A binder for this site on ubiquitin-conjugating enzyme E2-18 kDa faced a mixed chemical problem. Exposed leucines lay among polar side chains, an acidic loop and backbone groups, and covering any polar group meant making up for the water it lost. All structures and effects on binding described here were computed rather than measured, and may be mistaken.

Target sequence: MSKAMALRRLMKEYKELTENGPDGITAGPSNEDDFFTWDCLIQGPDGTPFEGGLYPATLKFPSDYPLGPPTLKFECEFFHPNVYKDGTVCISILHAPGDDPNMYESSSERWSPVQSVEKILLSVMSMLAEPNDESGANIDACKMWREDREEYCRVVRRLARKTLGL

Starting minibinder, 72 residues: GMTFAEQIEARIEQNQKEAAYAKNQVKAYKEKEEKQGKPLSKAERRMVRRYEMWHLTLEIKIELLRKLLPKQ

The two are predicted to dock like this:
Amino acid sequence: MSKAMALRRLMKEYKELTENGPDGITAGPSNEDDFFTWDCLIQGPDGTPFEGGLYPATLKFPSDYPLGPPTLKFECEFFHPNVYKDGTVCISILHAPGDDPNMYESSSERWSPVQSVEKILLSVMSMLAEPNDESGANIDACKMWREDREEYCRVVRRLARKTLGL
Amino acid sequence: GMTFAEQIEARIEQNQKEAAYAKNQVKAYKEKEEKQGKPLSKAERRMVRRYEMWHLTLEIKIELLRKLLPKQ
């Protein structure tokens, strides 16, 4: 897969996302000369402790996209079982079969060339509402989510307000 | 000290000032491009995109902050 073919695919996905993207998500290239890095703004889903927060994130695409998945990294302070302390998102759709750092269950959807940025972002929204405690990227968040859900929600809500400067 | 509602209103006002600044920066670059009769440089186009994203971010924050106010 050539870099030119990857660029054509990314331009198509950007157009589709701009025209019919999920509510609460804005995503696109950081600048016109680099389609392989996208800025994302993710609004916390209603009914989750992330509600009311606005979370910047970065997608970085491999030159052989869509053969390989992008990486997704939150660029703000973030607390979630499936997000490393450095902001890197760790969910099954971002890993090809056999590339599993957490040995995801066989029913978990993995990366393949038929996936898309839209599907990644929808999977992130699902992750925010329903953490996968079997794939702990943040051990402190996993423990708190499992053992003290009320405190988990308090921490997340505090960070959501912090994204607004409160 | 300020109440929670007063803190939210102060944040909204600050974000509105910053959004106006960002919008004016975009306008200034577009006026420069028109006046010079040639495209902005690559670096200048990157700055315009940064100001546009900053403006968008601030407008979303203002909307979210308004939802936190106790009435309405």

The binder laid its second helix across the target's strands and neighbouring loops, while its first helix met the target's C-terminus. Each variant was compared with the parent, the best design up to that point. Residues below belong to the binder unless assigned to the target.

The first variant, I60L+L64T+L65Y, altered the second helix, where Ile60 had touched target Gln43 and Leu54, Leu64 target Gly52 and Leu164, and Leu65 target Leu164 and Leu166. It was predicted to bind worse. The binder shifted, Thr64 hydrogen-bonded to target Gln43, and Tyr65 lacked the contact with target Leu166. The new bond perhaps failed to repay the disturbed nonpolar packing.

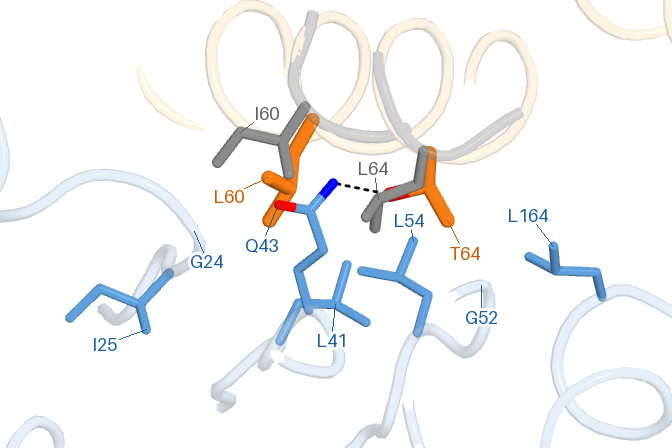
I60L and L64T are shown near target Gln43, Leu54 and Leu164, with the old binder laid onto the new pose, old side chains gray, new ones orange and target residues blue. Here and below, any dashes link polar atoms that lie close in one sampled model; the description keeps to bonds found in a majority of the models.

R46Y replaced a second-helix arginine that had no stable partner on the target. The replacement was expected to enhance affinity, and this variant became the parent. Tyr46 rested against target Asn31, while Arg45 gained a salt bridge to target Asp33 and Arg49 a hydrogen bond to the backbone of target Pro29. The ring probably offered this loop a firmer surface than a flexible arginine had.

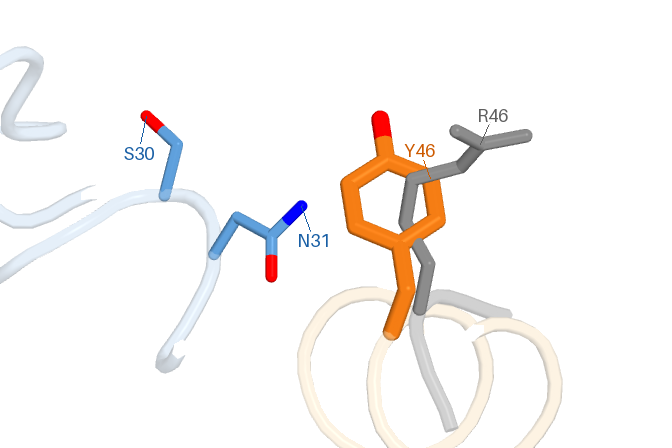
R46Y is shown beside target Ser30 and Asn31.

L56D+I60L+L64V changed Leu56, which lay on target Thr26 and Leu41, along with the residues covering target Leu54 and Gly52. A large predicted loss followed, and the binder could not be placed reliably. Burying an aspartate against a largely nonpolar strand surface was a plausible cause, though it was not tested alone.

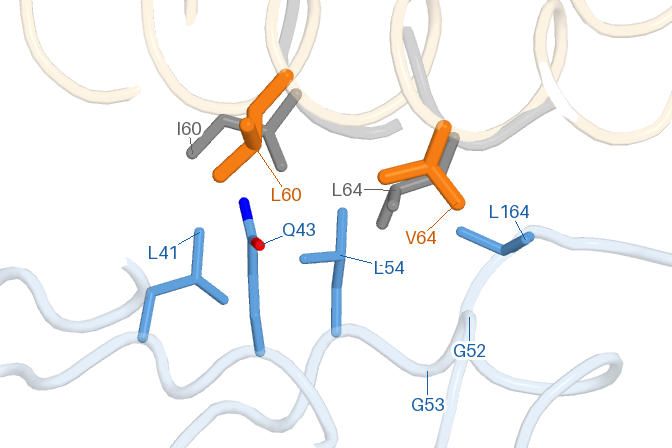
L64V and I60L appear with target Gln43, Gly52, Leu54 and Leu164.

L65A trimmed the leucine that met target Leu164 and Leu166. Predicted affinity was essentially unchanged, and the parent was kept. Ala65 only grazed target Leu164, while Phe4 settled against target Arg161. The leucine therefore seemed dispensable, or its loss was offset.

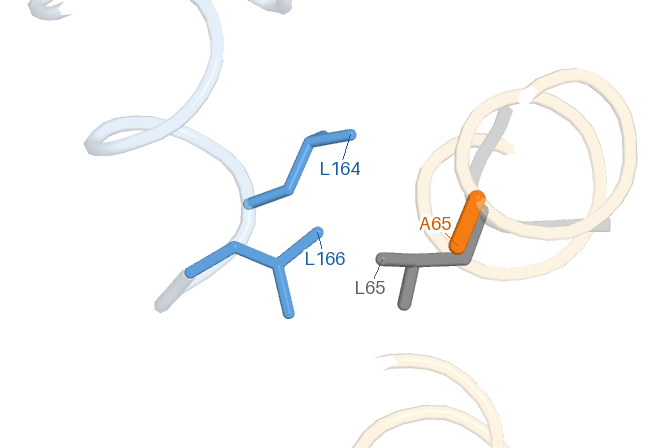
L65A is shown opposite target Leu164 and Leu166.

In L56M+I60T+K61R, the strand contacts Leu56 and Ile60 were replaced together with Lys61, which lay against target Leu54 and Leu164. This variant was predicted to bind much worse. Met56 lost target Leu41, Arg61 made only glancing contacts, and Thr60 kept the same partners with a smaller, more polar side chain. Together they probably thinned the hydrophobic centre of the interface.

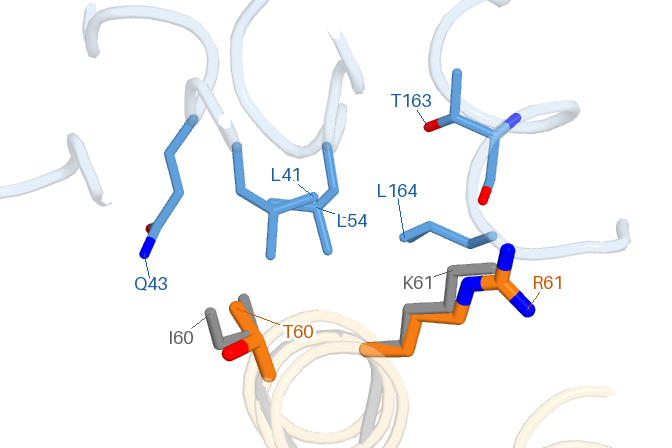
K61R and I60T appear near target Gln43, Leu54 and Leu164.

F4L+T57W+I60N replaced Ile60 on target Gln43 and Leu54, plus two marginal contacts: Phe4 near target Arg161 and Leu166, and Thr57 near target Leu41 and Leu54. The combination was expected to reduce affinity sharply. No dependable complex emerged, possibly because asparagine was too polar for the patch or tryptophan too bulky.

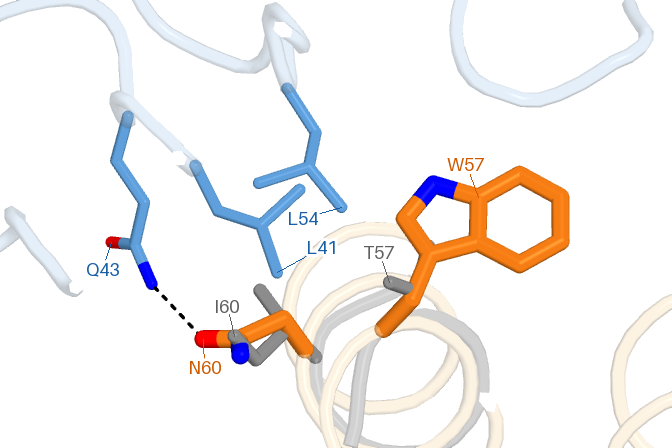
I60N and T57W are shown with target Leu41, Gln43 and Leu54.

R11D+R45F+T57G exchanged Arg11, which touched target Gly165, Arg45, which paired with target Asp33, and the lightly engaged Thr57. The predicted loss was large, and the binding geometry was uncertain. The shift toward negative charge may have suited the acidic loop poorly, and glycine may have loosened the helix.

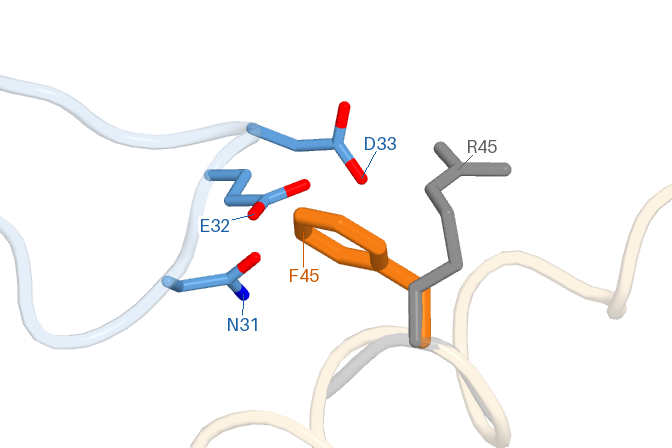
R45F is shown by target Asn31, Glu32 and Asp33, with the variant laid onto the parent's pose.

L64H put an imidazole where leucine had met target Gly52 and Leu164. It was predicted to bind far worse. His64 hydrogen-bonded to target Gln43 and the backbone of target Gly52, but Leu56 lost target Leu41 and Lys61 lost target Leu54. The bonds apparently could not repay the cost of desolvating the ring and disturbing nearby packing.

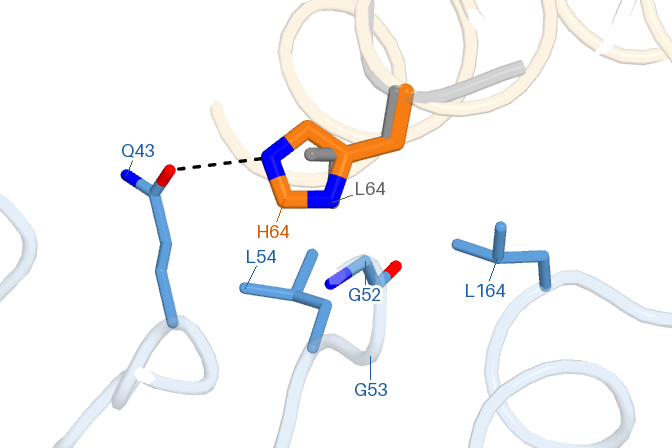
L64H appears among target Gln43, Gly52 and Leu164.

Y46F+R49Q+L64Y altered the ring on target Asn31, the arginine bonded to target Pro29, and the leucine beside target Gly52. The result was a large predicted loss, with no trustworthy placement of the binder. Crowding by Tyr64 was one possible reason, inseparable here from the changes facing the loop.

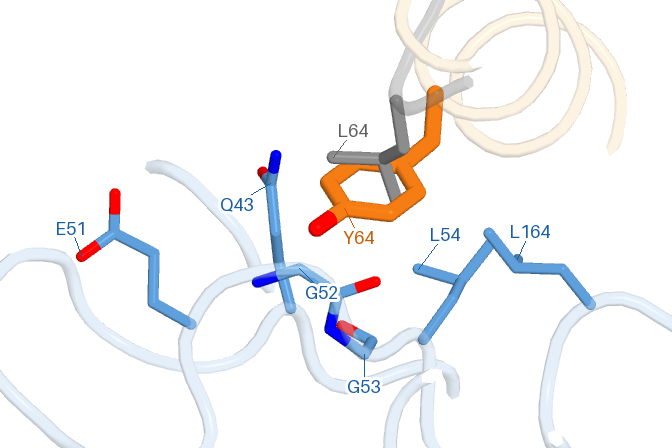
L64Y is shown near target Gln43, Gly52 and Leu164.

E33A+Y46R+R49H replaced Glu33, a first-helix residue with no lasting target contact, and the partners of target Asn31 and Pro29. It was expected to reduce affinity. His49 hydrogen-bonded to the backbone of target Pro29 and Ser30, but Arg46 only brushed the loop. Giving up the tyrosine likely contributed.

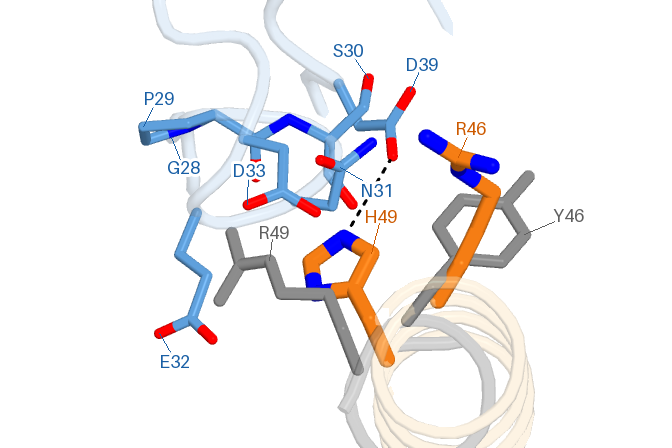
R49H and Y46R appear along target Pro29, Ser30, Asn31 and Asp33.

R11M+R45H+I60S changed the residues touching target Gly165, Asp33, and Gln43 and Leu54, respectively. Predicted binding fell steeply, and no clear arrangement of the complex remained. Weakening a salt bridge and the central packing at once could have been responsible.

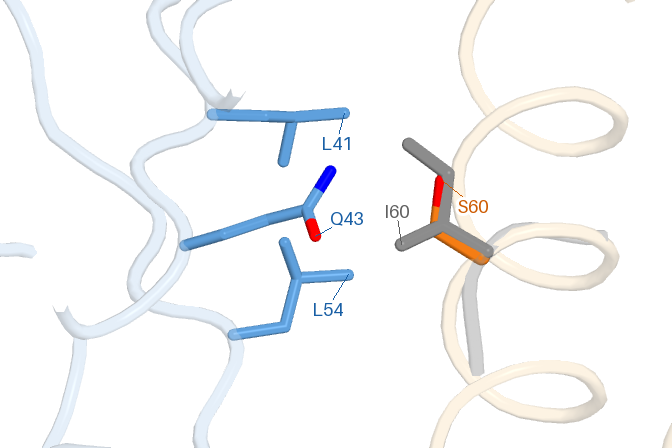
I60S is shown with target Leu41, Gln43 and Leu54, with the variant laid onto the parent's pose.

F4A+L56F+T57L replaced Leu56, on target Thr26 and Leu41, and the marginal Phe4 and Thr57. The variant was predicted to bind much worse. Ala4 had no stable contact, yet Phe56 kept its partners, Leu57 lay against target Leu41 and Leu54, and Lys42 took over the salt bridge to target Asp33. These contacts did not explain so large a loss.

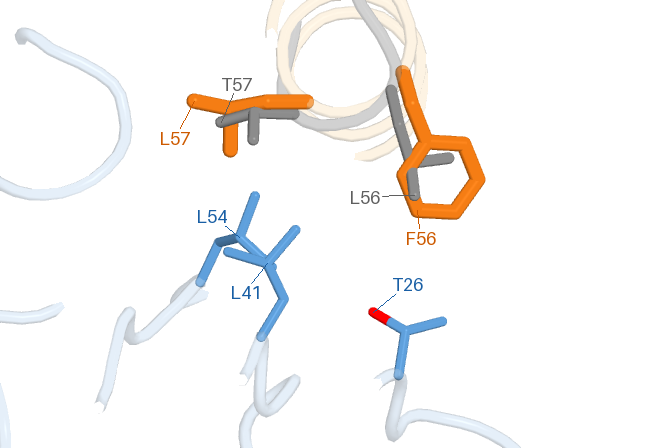
L56F and T57L appear over target Thr26, Leu41 and Leu54.

M2K+Y46R+L56N involved Met2, in a loop without steady target contact, Tyr46 on target Asn31, and Leu56 on the target's strands. There was a predicted loss. Arg46 touched target Asn31 and paired with target Asp33 in place of Arg45, while Asn56 scarcely reached target Thr26 and Leu41. A traded salt bridge presumably could not make up for lost packing.

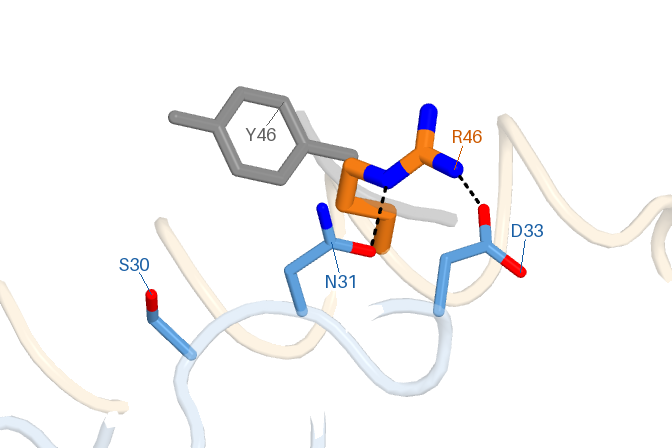
Y46R is shown beside target Ser30, Asn31 and Asp33.

Y46N+K61L+L68V changed the same tyrosine, Lys61 on target Leu54 and Leu164, and Leu68, which skimmed target Leu164 and Leu166. This set was expected to reduce affinity. Asn46 hydrogen-bonded to target Asn31 and the backbone of target Glu32, and Leu61 kept the lysine's partners, but Leu56 lost target Leu41. Polar bonds may have been a poor substitute for the ring, although no replacement was isolated.

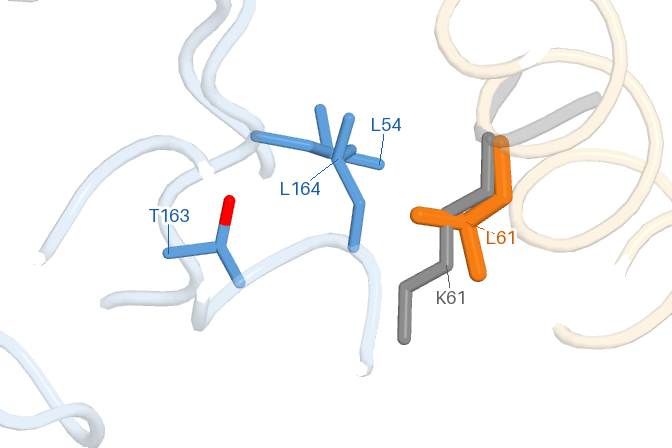
K61L appears with target Leu54, Thr163 and Leu164.

N15Y+R49K+M53F replaced Asn15, a first-helix residue without a stable partner, Arg49, bonded to target Pro29, and Met53, which grazed target Leu41. The variant was predicted to bind better and became the parent. Tyr15 lay against target Leu164 and hydrogen-bonded to its backbone, Phe53 covered target Asp39 and Leu41, and Phe4 engaged target Arg161. Lys49 lost the backbone bond, so the new rings were the likelier source of the gain, though their shares were unknown.

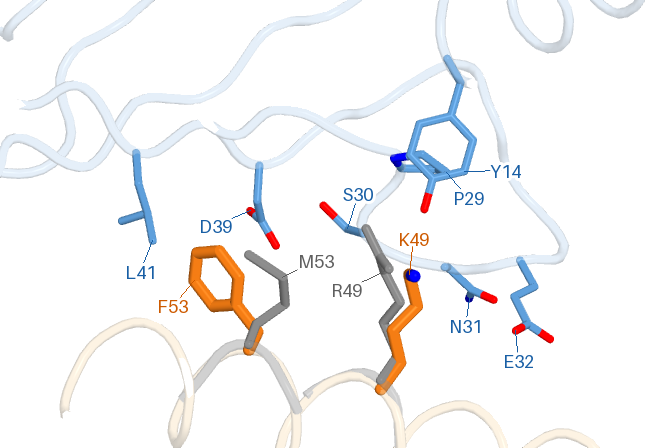
R49K and M53F are shown near target Pro29, Ser30, Asp39 and Leu41.

F4Y+I60A+L65A altered Phe4 on target Arg161, Ile60 on target Gln43 and Leu54, and Leu65 on the target's terminal leucines. A predicted loss resulted. Ala60 retained only target Leu54, and Tyr4 and Ala65 made faint contacts. Since L65A had been neutral in the earlier parent, suspicion fell on positions 60 and 4.

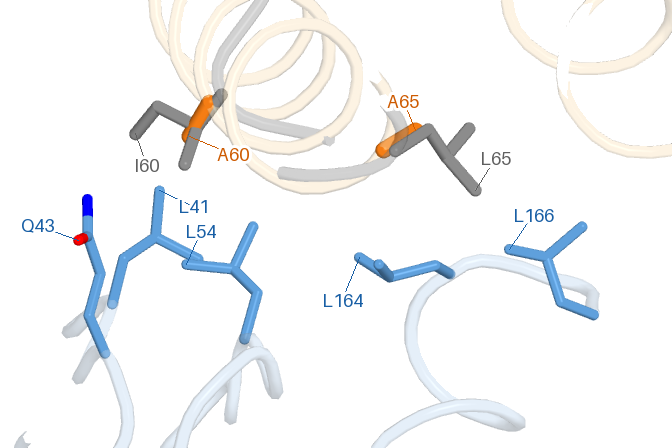
I60A and L65A appear with target Gln43, Leu54, Leu164 and Leu166.

L64F placed a nonpolar ring where leucine had touched target Gly52 and Leu164. It was predicted to bind worse, although Phe64 kept those partners and also reached target Gln43, Gly53 and Leu54. Wider contact need not mean better fit, and this glycine-containing loop probably accommodated leucine more easily than a rigid ring.

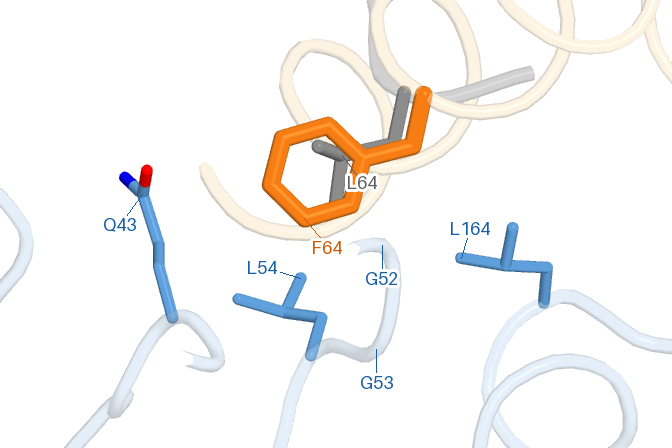
L64F is shown among target Gln43, Gly52, Gly53, Leu54 and Leu164.

F4V+Y15I+L64Y replaced the rings on target Arg161 and Leu164, together with the leucine on target Gly52. It was expected to reduce affinity greatly, and the binder's position could not be established. Lost first-helix contacts and another ring at position 64 may both have contributed.

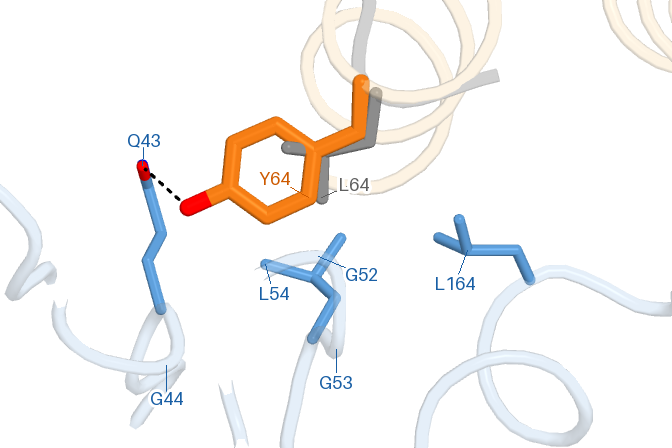
L64Y appears near target Gln43, Gly52 and Leu54.

I60L exchanged the isoleucine on target Gln43 and Leu54 for its isomer. Predicted binding stayed about level, so the parent was retained. Leu60 kept target Leu54 but not target Gln43, and Leu64 gained contact with target Leu54. Nonpolar bulk seemed to matter more than branching, which suggested that earlier losses involving I60L arose from its companions.

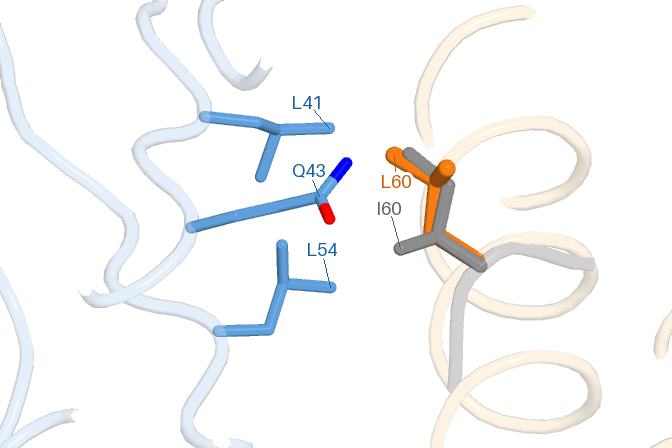
I60L is shown over target Leu41, Gln43 and Leu54.

The best design overall carried N15Y+R46Y+R49K+M53F and was predicted to bind better than the start, with a confidently modelled interface.

Final sequence: GMTFAEQIEARIEQYQKEAAYAKNQVKAYKEKEEKQGKPLSKAERYMVKRYEFWHLTLEIKIELLRKLLPKQ

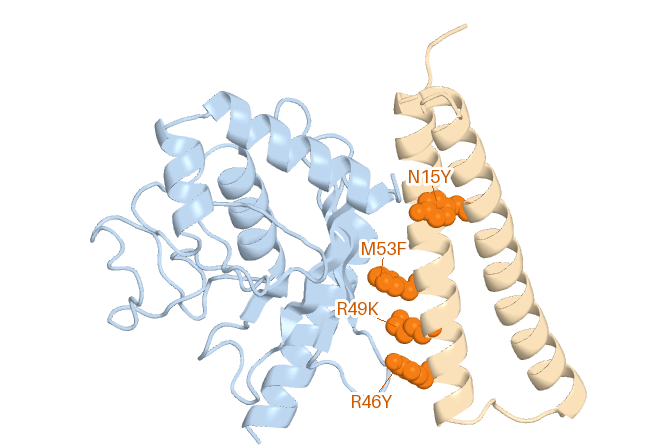
The final complex is shown with the target pale blue, the binder pale orange and the side chains that differ from the start as orange spheres.

The predictions favored an aliphatic centre: leucine at 56 over target Thr26 and Leu41, isoleucine or leucine at 60 over target Leu54, and leucine at 64 between target Gly52 and Leu164. Around it they favored aromatic rings, with Tyr46 on target Asn31 and, as part of a joint change, Tyr15 on target Leu164 and Phe53 on target Asp39 and Leu41. Basic residues completed the modelled interface, Arg45 pairing with target Glu32 and Asp33, Arg50 with target Asp39, and Arg11 and Lys61 bonding to backbone near the target's C-terminus. Position 65 tolerated alanine.

The predictions disfavored rings at 64, even when they added contacts or hydrogen bonds. On the weaker evidence of combined replacements, they also disfavored polar residues at 56, small or polar ones at 60, and giving up Tyr46, Arg11 or Arg45.